# Replacements in an antibody Fv against a DUF5955 family protein

The target is a DUF5955 family protein from Actinoallomurus.

Target sequence: MGDLNISGGNQGPINTGSGTQDNRNMTIGVAGSPAAEDALTRLERLLDEHAPRLEEGDEARADLDDVRDQARKEKPDERRLADTLKRLSERVAAVGALAVAVKEVAAKLGVRLP

Starting Fv, numbered sequentially along each chain: VH: EVKLEESGGGLVQPGGSMKLSCAASGFTFSLVTMDWVRQSPEKGLEWVAEILPKKQSYAIHYAESVKGRFTVSRDDSKSSVYLQMNSLRAEDTGIYYCSGGGLWYWGQGTLVTVSA VL: QVVLTQSPGIMSASPGEKVTITCSASSSVKYMYWFQQKPGTSPKLWIYSTSLSASGVPARFRGSGSGTSYSLTISRMEAEDAATYYCQQRTLTSFTFGGGTKLEIK

Here is the predicted structure of the unmutated complex.
């Protein structure tokens, strides 16, 4: 039984950044889940560590912010989210820890990266 | 599946030269940092060199112990990284590993023996 | 350059024992990495960014520390944990490893 849309476990899918959680839609595995927020926080920590080695560190940070903003919407723009995650993935590919962290964010948000 | 395969090791006399190669597959090589790490019983693991991808201006860094003697390079069209080793010394003896992604991926290593 | 000193160099532990391997840095570092290596194989990244586990690393492994003092802890030793463990730190331009700790099963 793979990772079929289970990204937040027993947490609600709506997380507006205020800490509010809602158990409805826990099985969607989409924006607003606690698992997705945890993955984004881990990615941010790793970006703080590794961005000085990246020529596009500031751009990668902006991509992360855009992903986080989209992930907090009740109806994320799925195409924009996928495009931003793909761009972020390419910008951080030099560092394996970052590449894995971006893939984890994508998985928790239900986005497939090439 | 990521695969890194080193080649070019062997026996060489002090003062000699040798070139190691590493062929990579299973990831977009042109986007990934590549490193060389060596290992000996006396010194354990020792980082040797790295070359960053084009997006990071192909930046190159060397351990002080090899600076001026070793040259790292990459050929993105062949998904390969190389280590040219000149003026070899006995202390350069060891297993040389190719590694990628900031030491995330590892090859199996190739043995270099520098002995009279 | 930063020198990493691992302690102990060699140790044995019985199954179920708690194991702690230490890594001291000659000057303050922000992040510590740990590698596991078994005889005849290449090193594997085990812990990165001080406390994050690489894929496939059992939950009994925990990395911790800050500044000049870092540790790798196994909450309950298992036979498969027998290996040599290396700590590693990184700067923008260089990487350094500790001398290693060989962990044996009793």
């Amino acid at each position: 039984m793979g990772d079929l849309n289970i990204s937040g476990g027993n947490q609600g899918p709506i997380n507006t950044g205020s800490g509010t959680q809602d158990n409805r839609n826990m099985t969607i595995g989409v924006a607003g889940s606690p698992a997705a927020e945890d993955a984004l926080t881990r990615l941010e920590r790793l970006l703080d560590e590794h961005a000085p080695r990246l020529e596009e560190g500031d751009e990668a940070r902006a991509d992360l912010d855009d992903v986080r903003d989209q992930a907090r919407k009740e109806k994320p723009d799925e195409r924009r989210l996928a495009d931003t995650l793909k761009r972020l993935s390419e910008r951080v590919a030099a560092v394996g820890a970052l590449a894995v962290a971006v893939k984890e964010v994508a998985a928790k948000l239900g986005v497939r990266l090439p | 599946e990521v695969k890194l395969e080193e080649s070019g090791g062997g026996l060489v006399q002090p003062g000699g030269s040798m070139k190691l190669s590493c062929a990579a597959s299973g990831f977009t090589f042109s986007l990934v940092t590549m490193d060389w790490v060596r290992q000996s019983p006396e010194k354990g693991l020792e980082w040797v060199a790295e070359i960053l991808p084009k997006k990071q201006s192909y930046a190159i860094h060397y351990a002080e112990s090899v600076k001026g003697r070793f040259t790292v390079s990459r050929d993105d069209s062949k998904s390969s990284v190389y280590l040219q080793m000149n003026s070899l010394r006995a202390e350069d003896t060891g297993i040389y590993y190719c590694s990628g992604g900031g030491l995330w991926y590892w090859g199996q290593g190739t043995l270099v023996t520098v002995s009279a | 350059q930063v020198v990493l000193t691992q302690s102990p160099g060699i140790m044995s532990a019985s199954p179920g024992e708690k194991v702690t391997i230490t890594c001291s840095a000659s000057s303050s570092v922000k992040y510590m990495y740990w590698f596991q290596q078994k005889p005849g194989t290449s090193p594997k990244l085990w812990i990165y960014s001080t406390s994050l586990s690489a894929s496939g690393v059992p939950a009994r492994f925990r990395g911790s520390g800050s500044g000049t003092s870092y540790s790798l802890t196994i909450s309950r030793m298992e036979a498969e944990d027998a290996a040599t463990y290396y700590c590693q730190q990184r700067t923008l331009t260089s990487f350094t490893f500790g001398g290693g700790t060989k962990l044996e099963i009793k």

All structures and binding effects here are computed rather than measured, and may be mistaken.

## Step 1: light-chain Ser51→Thr/Arg90→His

Problem: Ser51 in CDR-L2 hydrogen-bonds to target Arg45, while Arg90 in CDR-L3 has no stable contact. True or false: these replacements strengthen predicted binding.

Solution: True, and this design becomes the incumbent. Thr51 keeps the bond. His90 hydrogen-bonds to target Glu49 and, with light-chain Tyr33, packs against it, though heavy-chain Ser57 loses its bond to target Glu55. Histidine may fit beside Glu49 better than the longer arginine.

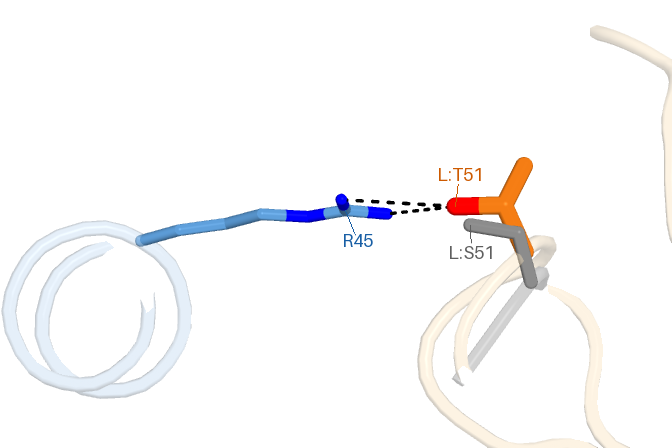
Light-chain Ser51→Thr beside target Arg45, with the old side chain gray, the new one orange and target residues blue. The close-ups each come from a single predicted structure, whose polar contacts are dashed; the text counts only contacts that most of the models share.

## Step 2: light-chain Tyr31→Asp/Tyr33→Arg

Problem: Both CDR-L1 tyrosines rest against target Glu49, and Tyr33 hydrogen-bonds to it and to target His50. What's the verdict?

Solution: Unfavourable, with much weaker predicted binding. No reliable complex emerges, but losing both rings and placing an acid near Glu49 plausibly disrupts this patch.

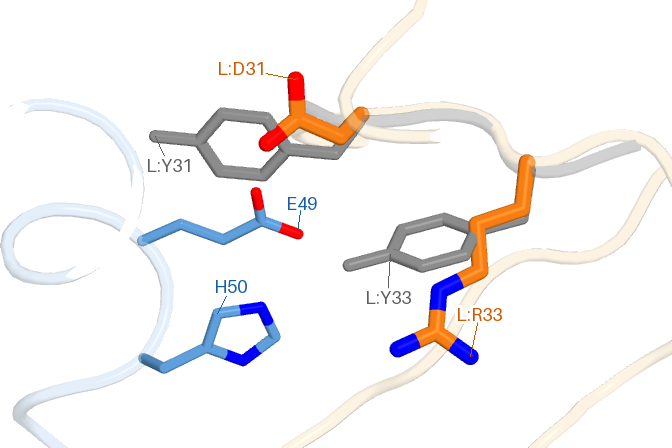
Light-chain Tyr31→Asp/Tyr33→Arg overlaid on the incumbent's pose, with target Glu49 and His50.

## Step 3: heavy-chain Val32→Ile / light-chain Leu52→Asp

Problem: Val32 in CDR-H1 grazes target Ala93 and Ala94; Leu52 in CDR-L2 lies against target Arg45 and Leu46. Say whether the pair raises predicted binding.

Solution: It doesn't; it lowers it sharply, leaving the placement uncertain. Aspartate probably suits Leu46 poorly, though the isoleucine may contribute.

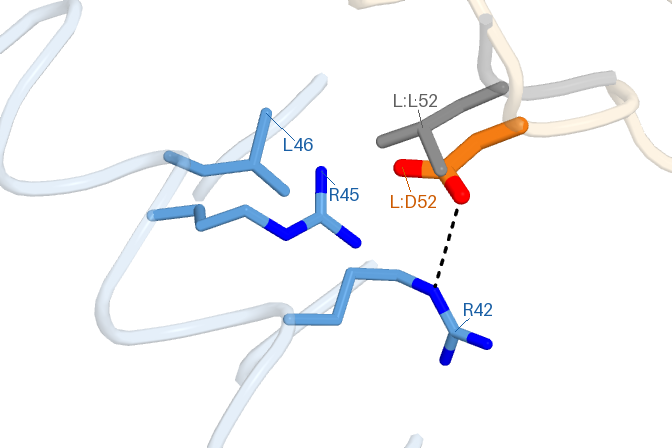
Light-chain Leu52→Asp with target Arg42, Arg45 and Leu46.

## Step 4: heavy-chain Leu31→Tyr / light-chain Leu92→Tyr

Problem: Leu31 in CDR-H1 touches target Glu90 and Ala93, and Leu92 in CDR-L3 touches target Pro52. Their backbones bond to target Ala94 and Arg53, respectively. True or false: tyrosines strengthen binding.

Solution: False; predicted binding gets far weaker. Tyr31 retains its contacts. Tyr92 packs against Pro52 and Arg53 without the backbone bond, and heavy-chain Thr33 loses its side-chain bond to Ala94. The rings may disturb hydrogen-bond geometry.

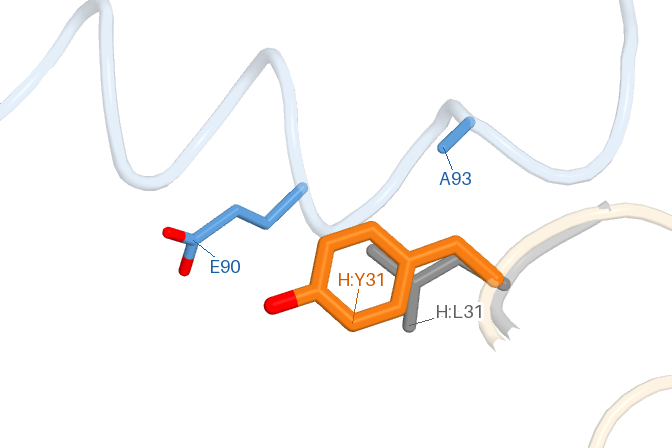
Heavy-chain Leu31→Tyr with target Glu90 and Ala93.

## Step 5: light-chain Ser49→Asn/His90→Asn

Problem: Both residues hydrogen-bond to target Glu49, and the backbone of Ser49, in CDR-L2, bonds to target Arg45. What's the verdict?

Solution: Strongly unfavourable in the prediction, with no dependable structure. Asparagine can hydrogen-bond too, so shape and reach probably matter at one or both sites.

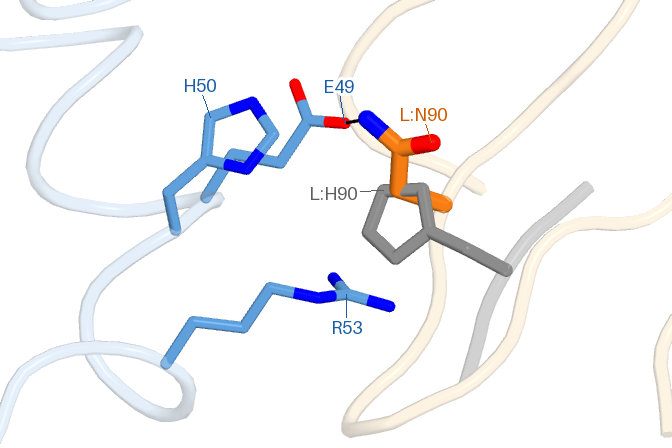
Light-chain His90→Asn with target Glu49, His50 and Arg53.

## Step 6: light-chain Tyr33→Glu/Ser49→Arg

Problem: Tyr33 bonds to target Glu49 and His50, and Ser49 to target Arg45 and Glu49. Say whether these charges raise binding.

Solution: They don't; modelled binding falls steeply and the arrangement is unresolved. Repulsion is plausible, with glutamate near Glu49 and arginine near Arg45.

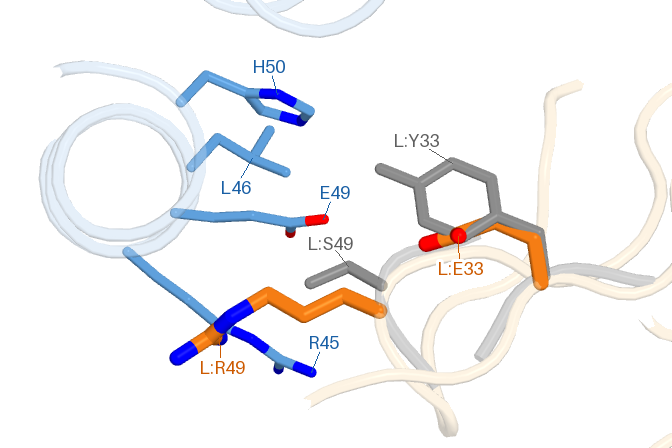
Light-chain Tyr33→Glu/Ser49→Arg overlaid on the incumbent's pose, with target Arg45, Leu46, Glu49 and His50.

## Step 7: light-chain His90→Arg/Thr91→Ser

Problem: His90 bonds to and packs against target Glu49, while neighbouring Thr91 brushes target Arg53. True or false: this pair strengthens binding.

Solution: False; predicted binding weakens. Ser91 still brushes Arg53, but Arg90 finds no lasting partner. The Fv shifts, and heavy-chain Gln56 and Ser57 gain bonds to target Glu55. These apparently fail to compensate, supporting a role for histidine in step 1.

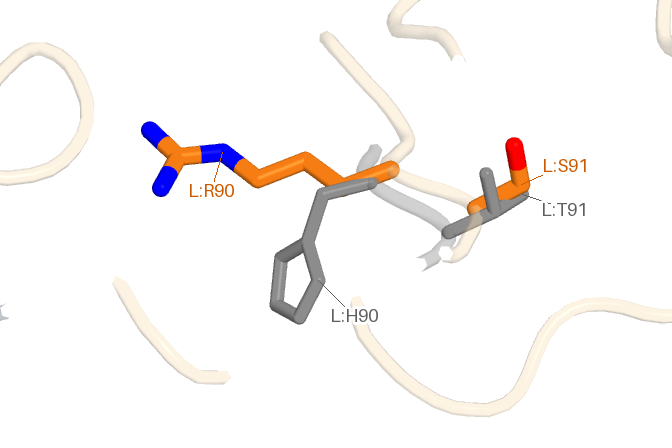
Light-chain His90→Arg/Thr91→Ser, with the incumbent overlaid on the new pose.

## Step 8: light-chain Ser49→Trp/Leu92→Glu

Problem: Ser49 bonds to target Arg45 and Glu49; Leu92 meets target Pro52 and Arg53. What's the verdict?

Solution: Unfavourable: expected binding is far weaker, with no trustworthy placement. Tryptophan may crowd the serine's site, and glutamate may cover Pro52 poorly.

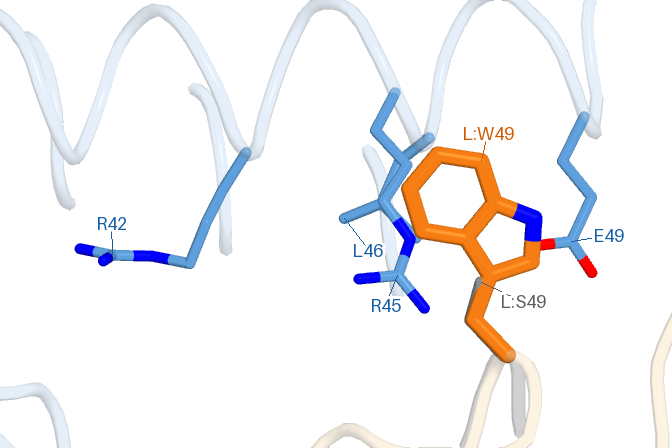
Light-chain Ser49→Trp overlaid on the incumbent's pose, with target Arg42, Arg45, Leu46 and Glu49.

## Step 9: heavy-chain Gly102→Tyr / light-chain Ser49→Leu

Problem: Gly102 in CDR-H3 scarcely reaches target Ala94, and Ser49's hydroxyl bonds to target Glu49. Say whether these larger residues raise binding.

Solution: They don't; computed binding drops greatly and the contacts are uncertain. Leucine cannot replace the hydroxyl's bond, and either newcomer may be too bulky.

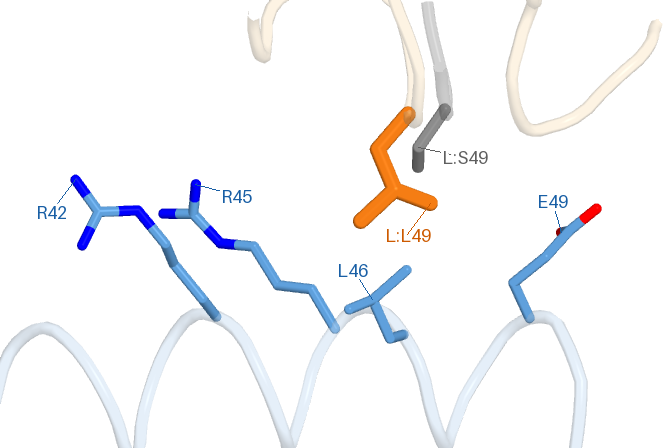
Light-chain Ser49→Leu with target Arg42, Arg45, Leu46 and Glu49.

## Step 10: heavy-chain Thr33→Asn/Gly102→Asp

Problem: Thr33 in CDR-H1 bonds through both backbone and side chain to the backbone of target Ala94, which Gly102 skims. True or false: this pair strengthens binding.

Solution: True, predicted binding improves, making this the incumbent. Asp102 forms a salt bridge with target Arg53 and packs against target Val95. Asn33 keeps the backbone bond and trades the other for packing, while heavy-chain Gln56 gains a bond to Arg53's backbone. The charge pair is a likely contributor, though neither replacement is tested alone.

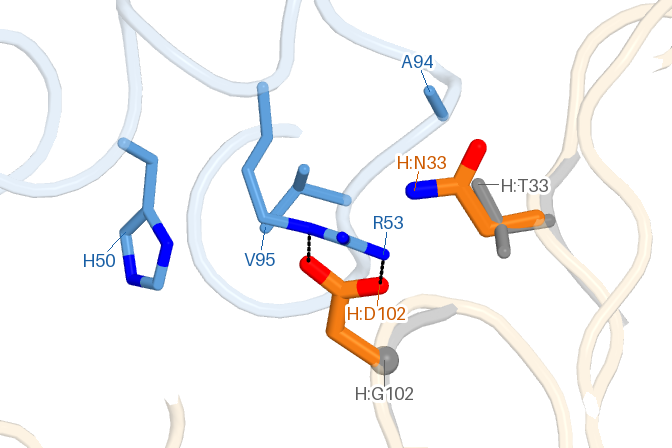
Heavy-chain Thr33→Asn/Gly102→Asp with target His50, Arg53, Ala94 and Val95.

## Step 11: heavy-chain Trp104→Glu / light-chain Phe95→Ile

Problem: Trp104 in CDR-H3 covers target Gly96, Ala97 and Val100; Phe95 in CDR-L3 grazes target Arg53. What's the verdict?

Solution: Unfavourable, with far weaker modelled binding. Glu104 reaches Gly96 and Val100 but loses Ala97, and Ile95 makes no stable contact. This nonpolar stretch of helix probably prefers a broad ring to a charge.

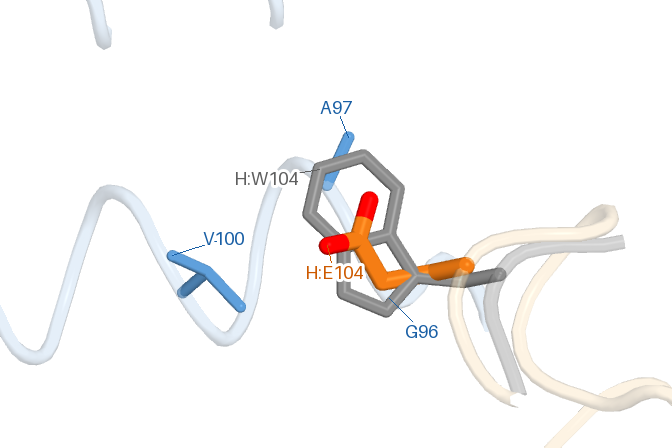
Heavy-chain Trp104→Glu with target Gly96, Ala97 and Val100.

## Step 12: light-chain Ser49→Met/Phe95→Met

Problem: Ser49 bonds to target Arg45 and Glu49, while Phe95 lightly contacts target Arg53. Say whether methionines raise predicted binding.

Solution: They don't; they lower it greatly, leaving no convincing complex. Every Ser49 replacement fares similarly, suggesting a tight polar site, although each comes with another change.

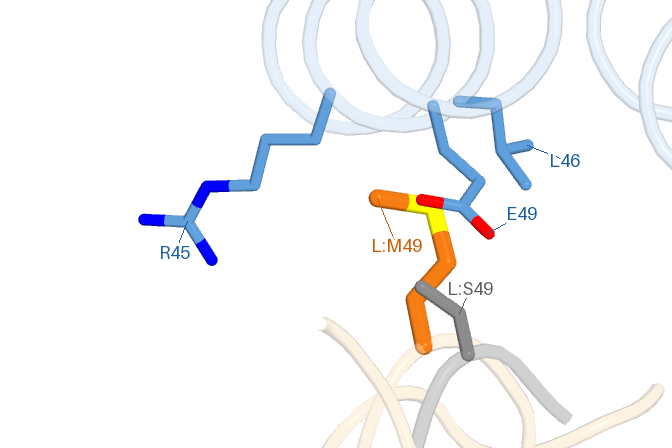
Light-chain Ser49→Met with target Arg45, Leu46 and Glu49.

## Step 13: heavy-chain Gly101→Pro / light-chain Thr51→Val

Problem: Gly101 in CDR-H3 bonds backbone to backbone with target Gly96, and Thr51 bonds to target Arg45. True or false: this pair strengthens binding.

Solution: False; predicted binding is much weaker and the pose unreliable. Proline lacks an amide hydrogen and restricts the backbone, which could break the pairing, while valine removes a hydroxyl.

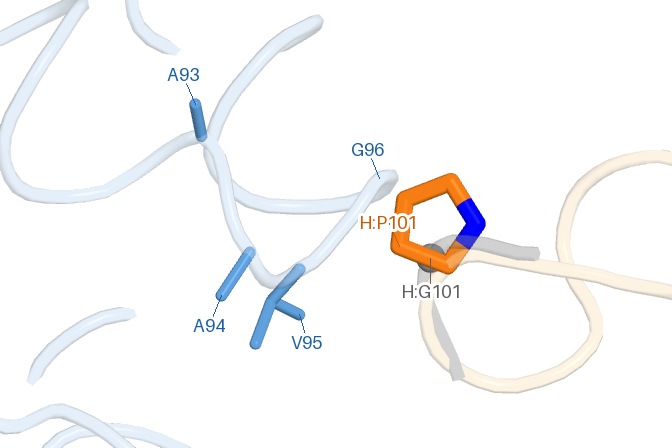
Heavy-chain Gly101→Pro overlaid on the incumbent's pose, with target Ala93 through Gly96.

## Step 14: heavy-chain Asp102→Thr / light-chain Thr51→Ala

Problem: Asp102 pairs with target Arg53 and touches target Val95; Thr51 bonds to target Arg45. What's the verdict?

Solution: Unfavourable, with weaker computed binding. Thr102 merely packs against Arg53, and light-chain Ala51, Ser49 and Leu52 lose their Arg45 contacts. Looser holds on both arginines probably outweigh hydrogen bonds gained elsewhere.

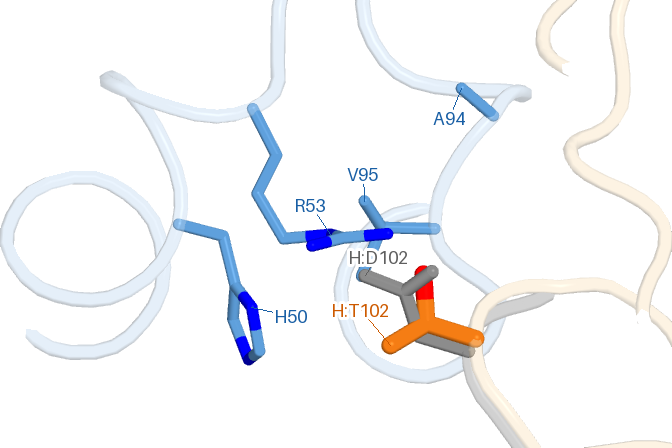
Heavy-chain Asp102→Thr with target His50, Arg53, Ala94 and Val95.

## Step 15: heavy-chain Lys55→Asp/Gly101→Pro

Problem: Lys55 in CDR-H2 touches target Glu55 and forms a salt bridge with target Glu56; Gly101 bonds to target Gly96. Say whether these replacements raise binding.

Solution: They don't; expected binding falls sharply, with no settled structure. The acidic loop may repel aspartate, and proline is again suspect.

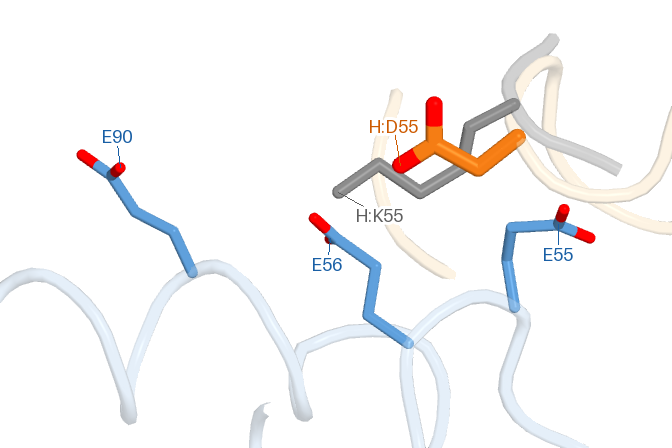
Heavy-chain Lys55→Asp overlaid on the incumbent's pose, with target Glu55, Glu56 and Glu90.

## Step 16: heavy-chain Leu31→Arg / light-chain Thr51→Asp

Problem: Leu31 touches target Ala93 and shares a backbone bond with target Ala94; Thr51 bonds to target Arg45. True or false: these charges strengthen binding.

Solution: False; predicted binding is essentially unchanged, so the incumbent stays. Arg31 keeps those contacts and adds packing against target Glu90, and Asp51 forms a salt bridge with Arg45. The contacts don't explain the absence of a gain.

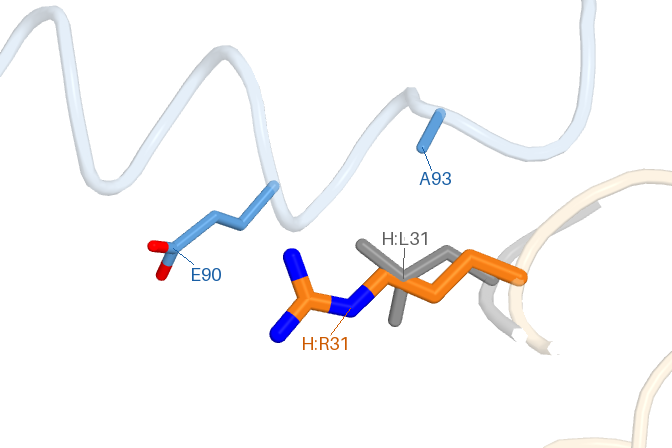
Heavy-chain Leu31→Arg with target Glu90 and Ala93.

## The resulting design

The best design comes from step 10 and carries light-chain Ser51→Thr/Arg90→His and heavy-chain Thr33→Asn/Gly102→Asp. It is predicted to bind far better than the start, with a confidently modelled interface.

Final sequence: VH: EVKLEESGGGLVQPGGSMKLSCAASGFTFSLVNMDWVRQSPEKGLEWVAEILPKKQSYAIHYAESVKGRFTVSRDDSKSSVYLQMNSLRAEDTGIYYCSGGDLWYWGQGTLVTVSA VL: QVVLTQSPGIMSASPGEKVTITCSASSSVKYMYWFQQKPGTSPKLWIYSTTLSASGVPARFRGSGSGTSYSLTISRMEAEDAATYYCQQHTLTSFTFGGGTKLEIK

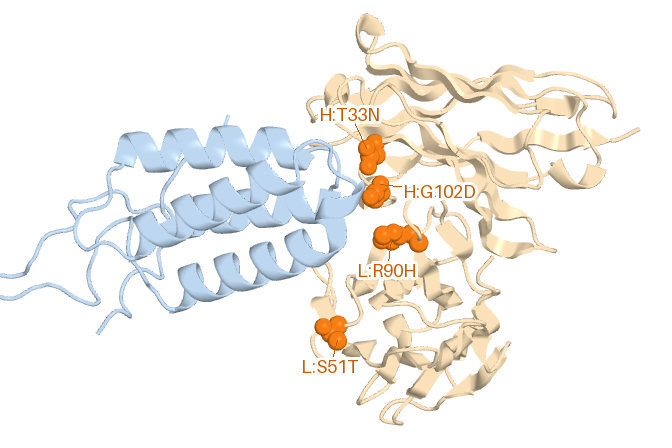
The final complex, with the target pale blue, the binder pale orange and side chains differing from the start as orange spheres.

## What this target wants

Along the target helix bearing Arg45, Leu46 and Glu49, the predictions favour light-chain Tyr33, Ser49 and His90 as hydrogen-bond partners, with Tyr31 and Leu52 supplying packing. Light-chain position 51 appears to accept threonine or aspartate.

Nearby, they favour complementary charges: heavy-chain Glu50 and Asp102 for target Arg53, and heavy-chain Lys55 for target Glu56. Light-chain Leu92 covers target Pro52. Target Ala94 and Gly96 take backbone bonds from heavy-chain positions 31, 33 and 101, while heavy-chain Trp104 spreads over the adjoining nonpolar surface.

Because replacements come in pairs, individual preferences remain inferences. The predictions argue against enlarging light-chain Ser49, putting proline at heavy-chain 101, exchanging aromatic or light-chain leucine contacts for charges, and placing like charges together.